# Substitutions in an antibody Fv against ribonuclease VapC

The surface of ribonuclease VapC covered by this antibody Fv was largely helical, mixing leucines and alanines with polar and acidic side chains, and included some adjoining loop residues. The target came from a bacterium of the Terrabacteria group.

Target sequence: MTVLDAYAVLALLKGEPAAEPVAQLLGDDPNVFLTPLGVAEVLDHLVRIEKATDEEAALDLAQLGLADPPALDETVATRAGLLRARHYHRTRRAVSLADCVVAVVARSAKTAVATSDPHLLELCHDEGIDVIVLPDSTGRIWSPPR

Starting design: VH: QVQLQESGPGLVKPSETLSLTCTVSGFDISKLVAHWVRQAPGKGLEWLGVITGAGLTRYNTPFTSRLTISVDTSKNQFSLKLSSVTAADTAVYYCARNNAGTLDHWGQGTLVTVSS VL: EIVLTQSPDFQSVTPKEKVTITCRASQSVQGNLHWYQQKPDQSPKLLIKHASLLESGIPSRFSGSGSGTDFTLTINSLEAEDAATYYCQQSYSRLWTFGQGTKLEIK

All structures, and all judgments of whether a substitution strengthened, weakened or preserved binding, were computed rather than measured. Residues were numbered sequentially along each chain, without an antibody numbering scheme. Each trial altered the working design, the best variant up to that point, and was compared with it.

## Trial 1: Heavy-chain Asn98→Tyr

In the heavy-chain Asn98→Tyr variant, the predicted hold on the target was about the same. In CDR-H3, asparagine had rested against target Gln63 and hydrogen-bonded to its backbone. Tyrosine kept the packing without the bond, while gains and losses elsewhere may have balanced out. Asn98 was retained.

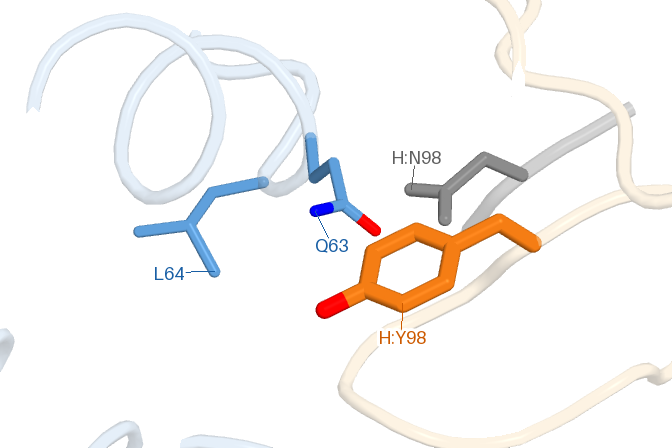
Heavy-chain Asn98→Tyr, with the old side chain in gray, the new one in orange, and target Gln63 and Leu64 in blue. Each close-up shows one of several predicted models, with close polar atoms joined by dashes; some don't hold up in repeat predictions, and the text doesn't count them.

## Trial 2: Heavy-chain Val50→Tyr

With heavy-chain Val50→Tyr, the Fv was expected to bind far less tightly. This CDR-H2 valine had fitted against target Leu59 and Gln63. The variant could not be placed reliably on the target, so crowding by the larger ring was only a plausible explanation. Val50 stayed.

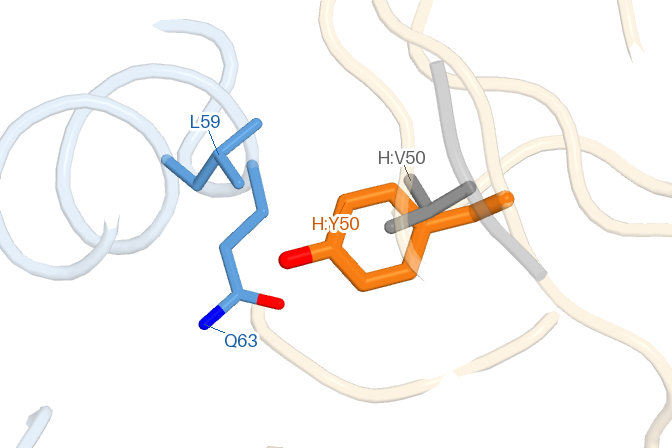
Heavy-chain Val50→Tyr with target Leu59 and Gln63.

## Trial 3: Heavy-chain Arg58→Glu

Heavy-chain Arg58→Glu was predicted to enhance affinity. The CDR-H2 arginine had formed a salt bridge with target Asp60, touched Leu59, and hydrogen-bonded to Gln63 and the Glu56 backbone. Glutamate surrendered these and put a like charge near target Glu56, so the local contacts did not explain the gain.

A shift in pose may have helped, since hydrogen bonds appeared between the backbones of heavy-chain Ala100 and target Gln63, and from light-chain Asn32 to the target Leu13 backbone. Glu58 entered the working design.

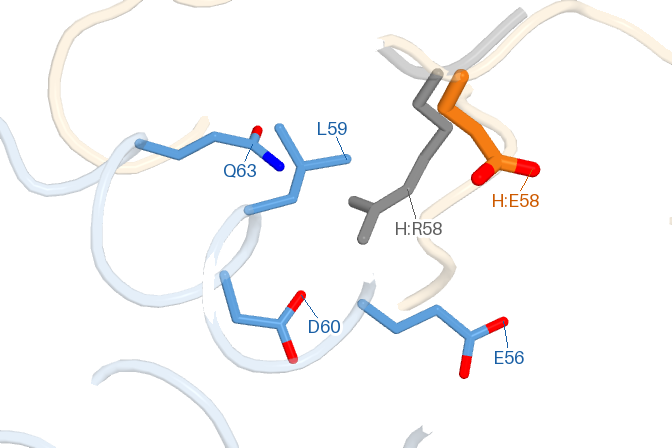
Heavy-chain Arg58→Glu with target Glu56, Leu59, Asp60 and Gln63.

## Trial 4: Heavy-chain Lys31→Glu

Carrying heavy-chain Lys31→Glu, the Fv was modelled as binding more loosely. The CDR-H1 lysine had made a salt bridge with target Asp68. Glutamate set a negative charge beside that same carboxylate, probably turning attraction into repulsion. Lys31 was kept.

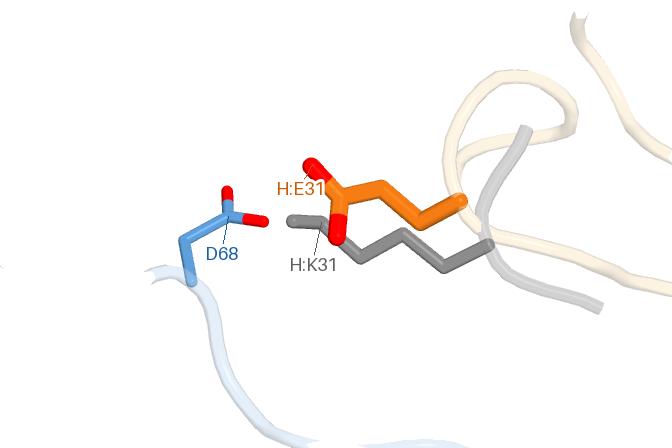
Heavy-chain Lys31→Glu with target Asp68.

## Trial 5: Light-chain Gly31→Thr

Adding light-chain Gly31→Thr made little difference to predicted binding. In CDR-L1, glycine had only grazed target Gly15, and threonine merely brushed Gly15 and Ala19. There was apparently room for a side chain but little for it to grip. The working design was unchanged.

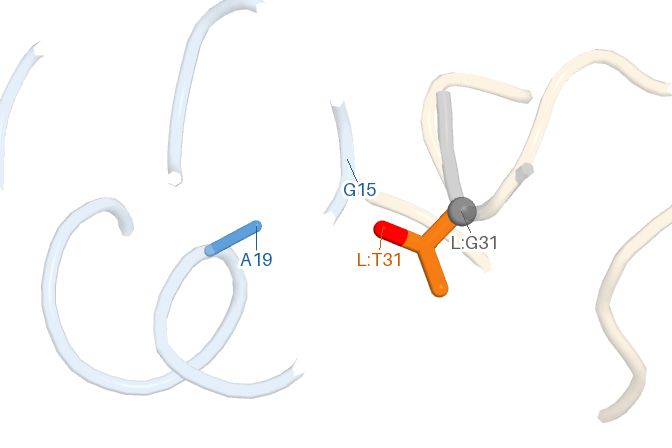
Light-chain Gly31→Thr with target Gly15 and Ala19.

## Trial 6: Heavy-chain Val33→Thr

In the heavy-chain Val33→Thr variant, the computed hold on the target was far weaker. The CDR-H1 valine had lain against target Ala62 and Gln63. Threonine still met Gln63 but exchanged the Ala62 packing for a hydrogen bond to that residue's backbone. Because valine and threonine have similar shapes, polarity was the likely cause: the new bond may not have repaid the cost of stripping water from a hydroxyl. Val33 remained.

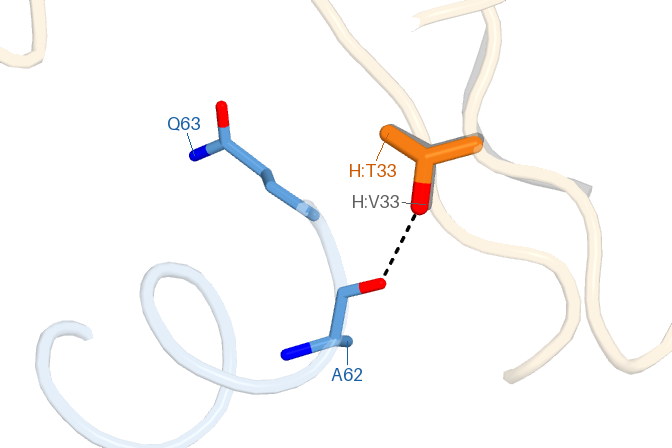
Heavy-chain Val33→Thr with target Ala62 and Gln63.

## Trial 7: Heavy-chain Asn99→His

With heavy-chain Asn99→His, the Fv was expected to bind more tightly. Asparagine at this CDR-H3 position had scarcely reached target Gln63 and Leu64, whereas histidine settled against target Leu26. Its ring probably covered nonpolar surface that the smaller amide had missed. His99 was carried forward.

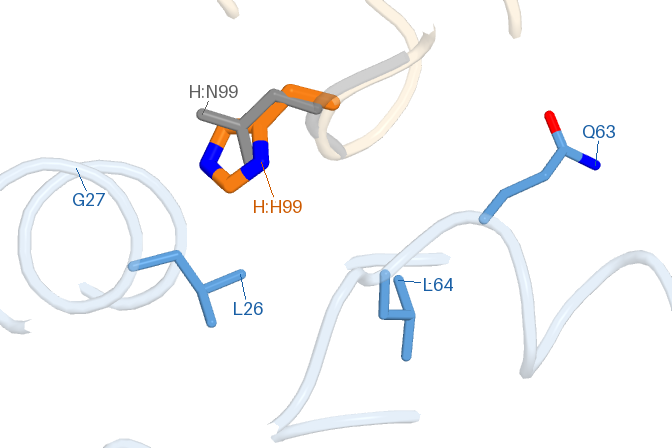
Heavy-chain Asn99→His with target Leu26, Gly27, Gln63 and Leu64.

## Trial 8: Heavy-chain Leu56→Val

The prediction classed heavy-chain Leu56→Val as affinity-enhancing. In CDR-H2, leucine had contacted target Glu55 and Ala58, while valine touched only Glu55. Elsewhere, the backbone of heavy-chain Gly101 gained a hydrogen bond to target Gln63, suggesting that the shorter side chain let the Fv seat more favorably. Val56 joined the working design.

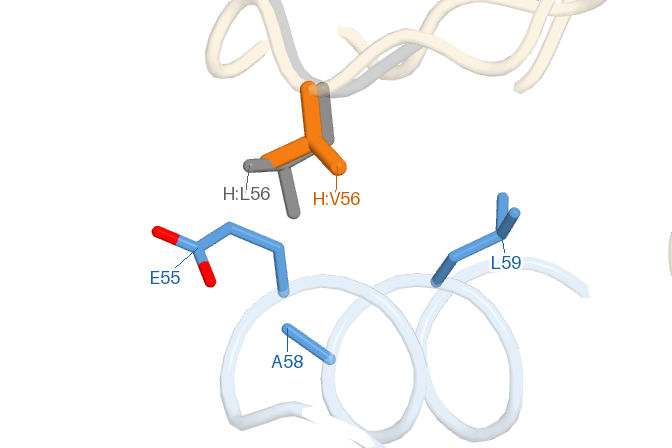
Heavy-chain Leu56→Val with target Glu55, Ala58 and Leu59.

## Trial 9: Light-chain Ser52→Arg

Bearing light-chain Ser52→Arg, the Fv was predicted to bind much like the working design. The CDR-L2 serine had hydrogen-bonded to target Glu20, and arginine lay against that residue and formed a salt bridge. The cost of desolvating and ordering a long charged side chain may have cancelled the benefit. Ser52 stayed.

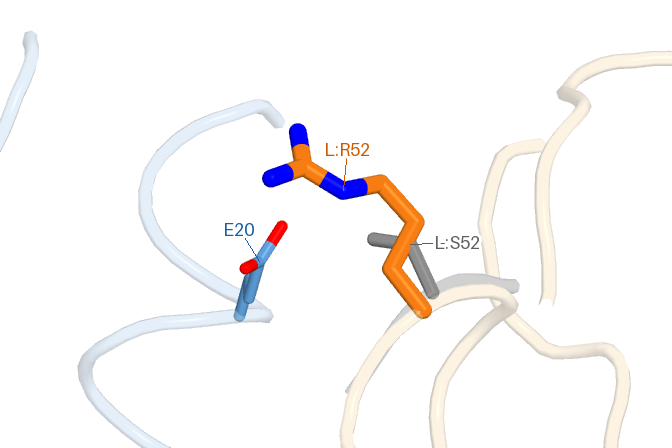
Light-chain Ser52→Arg with target Glu20.

## Trial 10: Heavy-chain Asn98→Ser

Introducing heavy-chain Asn98→Ser was expected to weaken binding. Asparagine had both packed against and hydrogen-bonded to target Gln63, which serine hardly reached. The heavy-chain Gly101 bond to Gln63 also disappeared. Since tyrosine had earlier been tolerated with packing alone, sufficient reach seemed more important than the amide itself. Asn98 was retained.

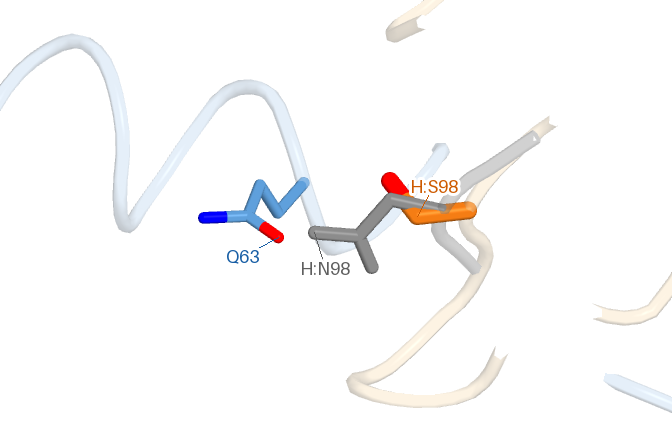
Heavy-chain Asn98→Ser with target Gln63.

## Trial 11: Light-chain Leu53→Thr

In the light-chain Leu53→Thr variant, the modelled hold on the target was far weaker. The CDR-L2 leucine had spanned target Glu20, Ala23 and Gln24 along one helical face. Threonine only skimmed Glu20 and Gln24, and heavy-chain Gly101 lost its bond to target Gln63. Even polar side chains offer methylene groups for packing, and leucine probably exploited these. Leu53 was kept.

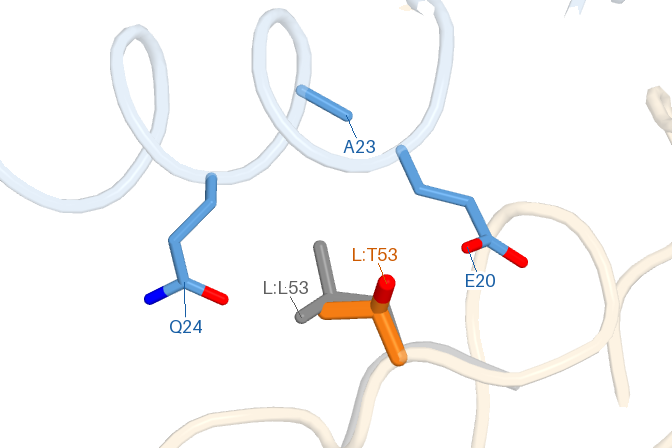
Light-chain Leu53→Thr with target Glu20, Ala23 and Gln24.

## Trial 12: Heavy-chain Ala100→Asp

With heavy-chain Ala100→Asp, the Fv was expected to bind less tightly. Aspartate preserved alanine's backbone hydrogen bond with target Gln63 and added contact with Leu26, a nonpolar neighbor probably ill suited to a carboxylate. Heavy-chain Gly101 lost its bond to target Gln63, while light-chain Gln30 lost its packing and light-chain Gly31 its backbone bond with target Gly15. Ala100 remained.

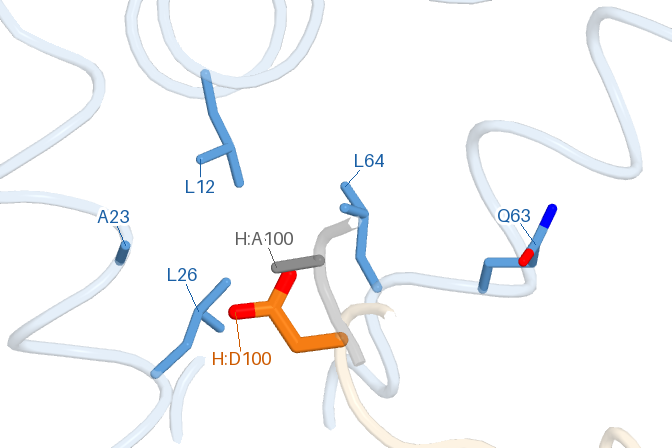
Heavy-chain Ala100→Asp with target Leu12, Ala23, Leu26, Gln63 and Leu64.

## Trial 13: Heavy-chain Ala100→Glu

Heavy-chain Ala100→Glu was predicted to reduce affinity sharply. Glutamate kept the backbone bond with target Gln63, touched Leu26 and hydrogen-bonded to the Gly27 backbone. However, heavy-chain Asn98 and Gly101 lost their bonds to target Gln63, and heavy-chain Thr52 parted from target Leu59. Together with the aspartate result, this suggested that an acid here disturbed the seating of CDR-H3. Alanine was again kept.

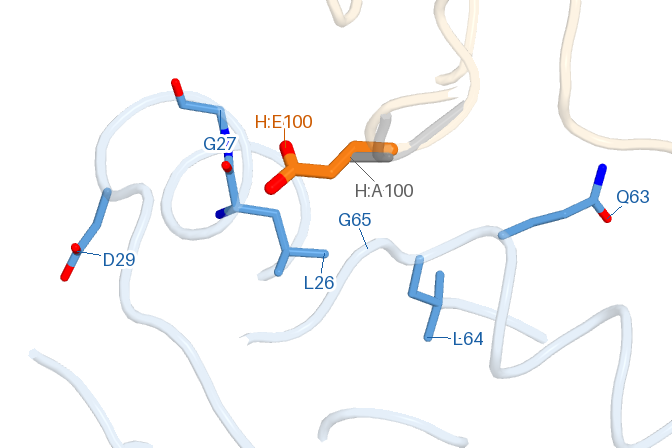
Heavy-chain Ala100→Glu, the old binder laid onto the new pose, with target Leu26, Gly27, Asp29, Gln63, Leu64 and Gly65.

## Trial 14: Light-chain Gly31→Leu

Carrying light-chain Gly31→Leu, the Fv was modelled as binding about as tightly as the working design. Glycine by then shared a backbone hydrogen bond with target Gly15, which leucine preserved while also leaning on that residue. As with threonine, the side chain seemed to matter little. Gly31 stayed.

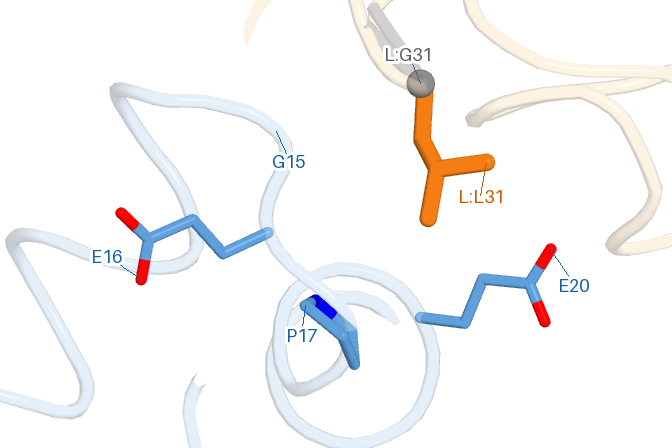
Light-chain Gly31→Leu with target Gly15, Glu16, Pro17 and Glu20.

## Trial 15: Heavy-chain His99→Tyr

Adding heavy-chain His99→Tyr was expected to make binding far weaker. Tyrosine retained histidine's contact with target Leu26, hydrogen-bonded to its backbone and reached Gly65. Yet backbone bonds were lost between heavy-chain Gly101 and target Gln63, and between light-chain Gly31 and target Gly15. The larger ring may have won local contacts by displacing other parts of the interface. His99 was retained.

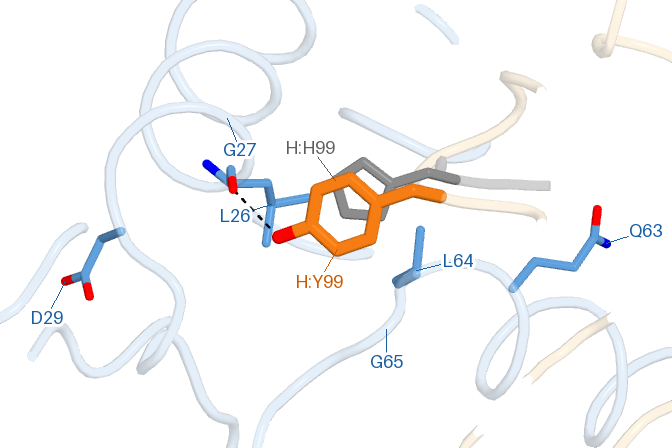
Heavy-chain His99→Tyr with target Leu26, Gly27, Asp29, Gln63, Leu64 and Gly65.

## Trial 16: Heavy-chain Gly101→Leu

In the heavy-chain Gly101→Leu variant, the predicted hold on the target was stronger. Glycine had offered only a backbone hydrogen bond to target Gln63. Leucine also bonded through its backbone and nestled among target Leu12, Leu13, Gln63 and Leu64, probably filling a largely hydrophobic space. Nearby, heavy-chain His99 gained a bond to the target Leu26 backbone and contact with Gly65, and heavy-chain Ala100 met target Leu26. Leu101 was adopted.

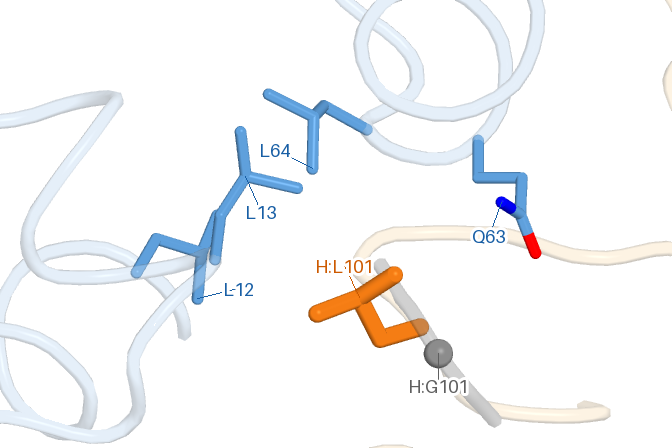
Heavy-chain Gly101→Leu with target Leu12, Leu13, Gln63 and Leu64.

## Heavy-chain Arg58→Glu, Asn99→His, Leu56→Val and Gly101→Leu together

The best design of the series combined these four substitutions. It was predicted to bind far better than the starting design, with a confidently modelled interface.

Final design: VH: QVQLQESGPGLVKPSETLSLTCTVSGFDISKLVAHWVRQAPGKGLEWLGVITGAGVTEYNTPFTSRLTISVDTSKNQFSLKLSSVTAADTAVYYCARNHALTLDHWGQGTLVTVSS VL: EIVLTQSPDFQSVTPKEKVTITCRASQSVQGNLHWYQQKPDQSPKLLIKHASLLESGIPSRFSGSGSGTDFTLTINSLEAEDAATYYCQQSYSRLWTFGQGTKLEIK

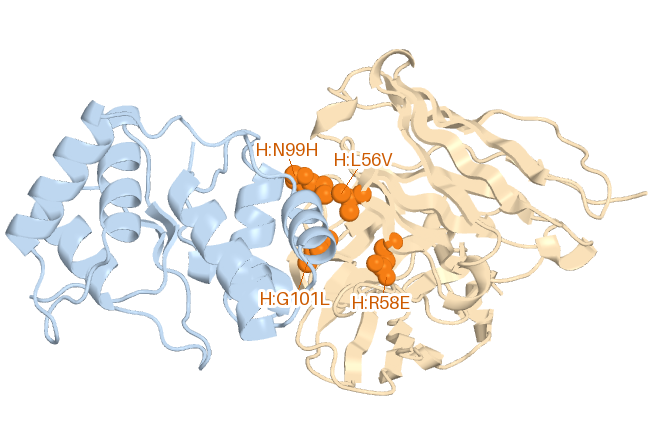
The whole final complex, with the target in pale blue, the Fv in pale orange, and side chains that differ from the start as orange spheres.

## What the target wanted from a binder

The predictions favored a CDR-H3 anchored by hydrogen bonds to target Gln63 and fitted against the surrounding leucines. On the heavy chain, this meant enough length at position 98 to reach Gln63, a medium-sized histidine at 99, a small uncharged alanine at 100 and a hydrophobic leucine at 101.

Around that center, they favored compact valines at heavy-chain positions 33, 50 and 56, a positive heavy-chain Lys31 opposite target Asp68, and light-chain Leu53 across the helix bearing target Ala23. Glutamate was preferred to arginine at heavy-chain position 58, for unclear reasons. Light-chain positions 31 and 52 tolerated the substitutions tried, while light-chain Arg94, salt-bridged to target Glu56 and Asp60, went untested.

The predictions disfavored acids at heavy-chain positions 31 and 100, tyrosine at 50 and 99, serine at 98, and threonine in place of heavy-chain Val33 or light-chain Leu53. An added hydrogen bond was no assurance of better predicted binding when it cost nonpolar packing or bonds elsewhere.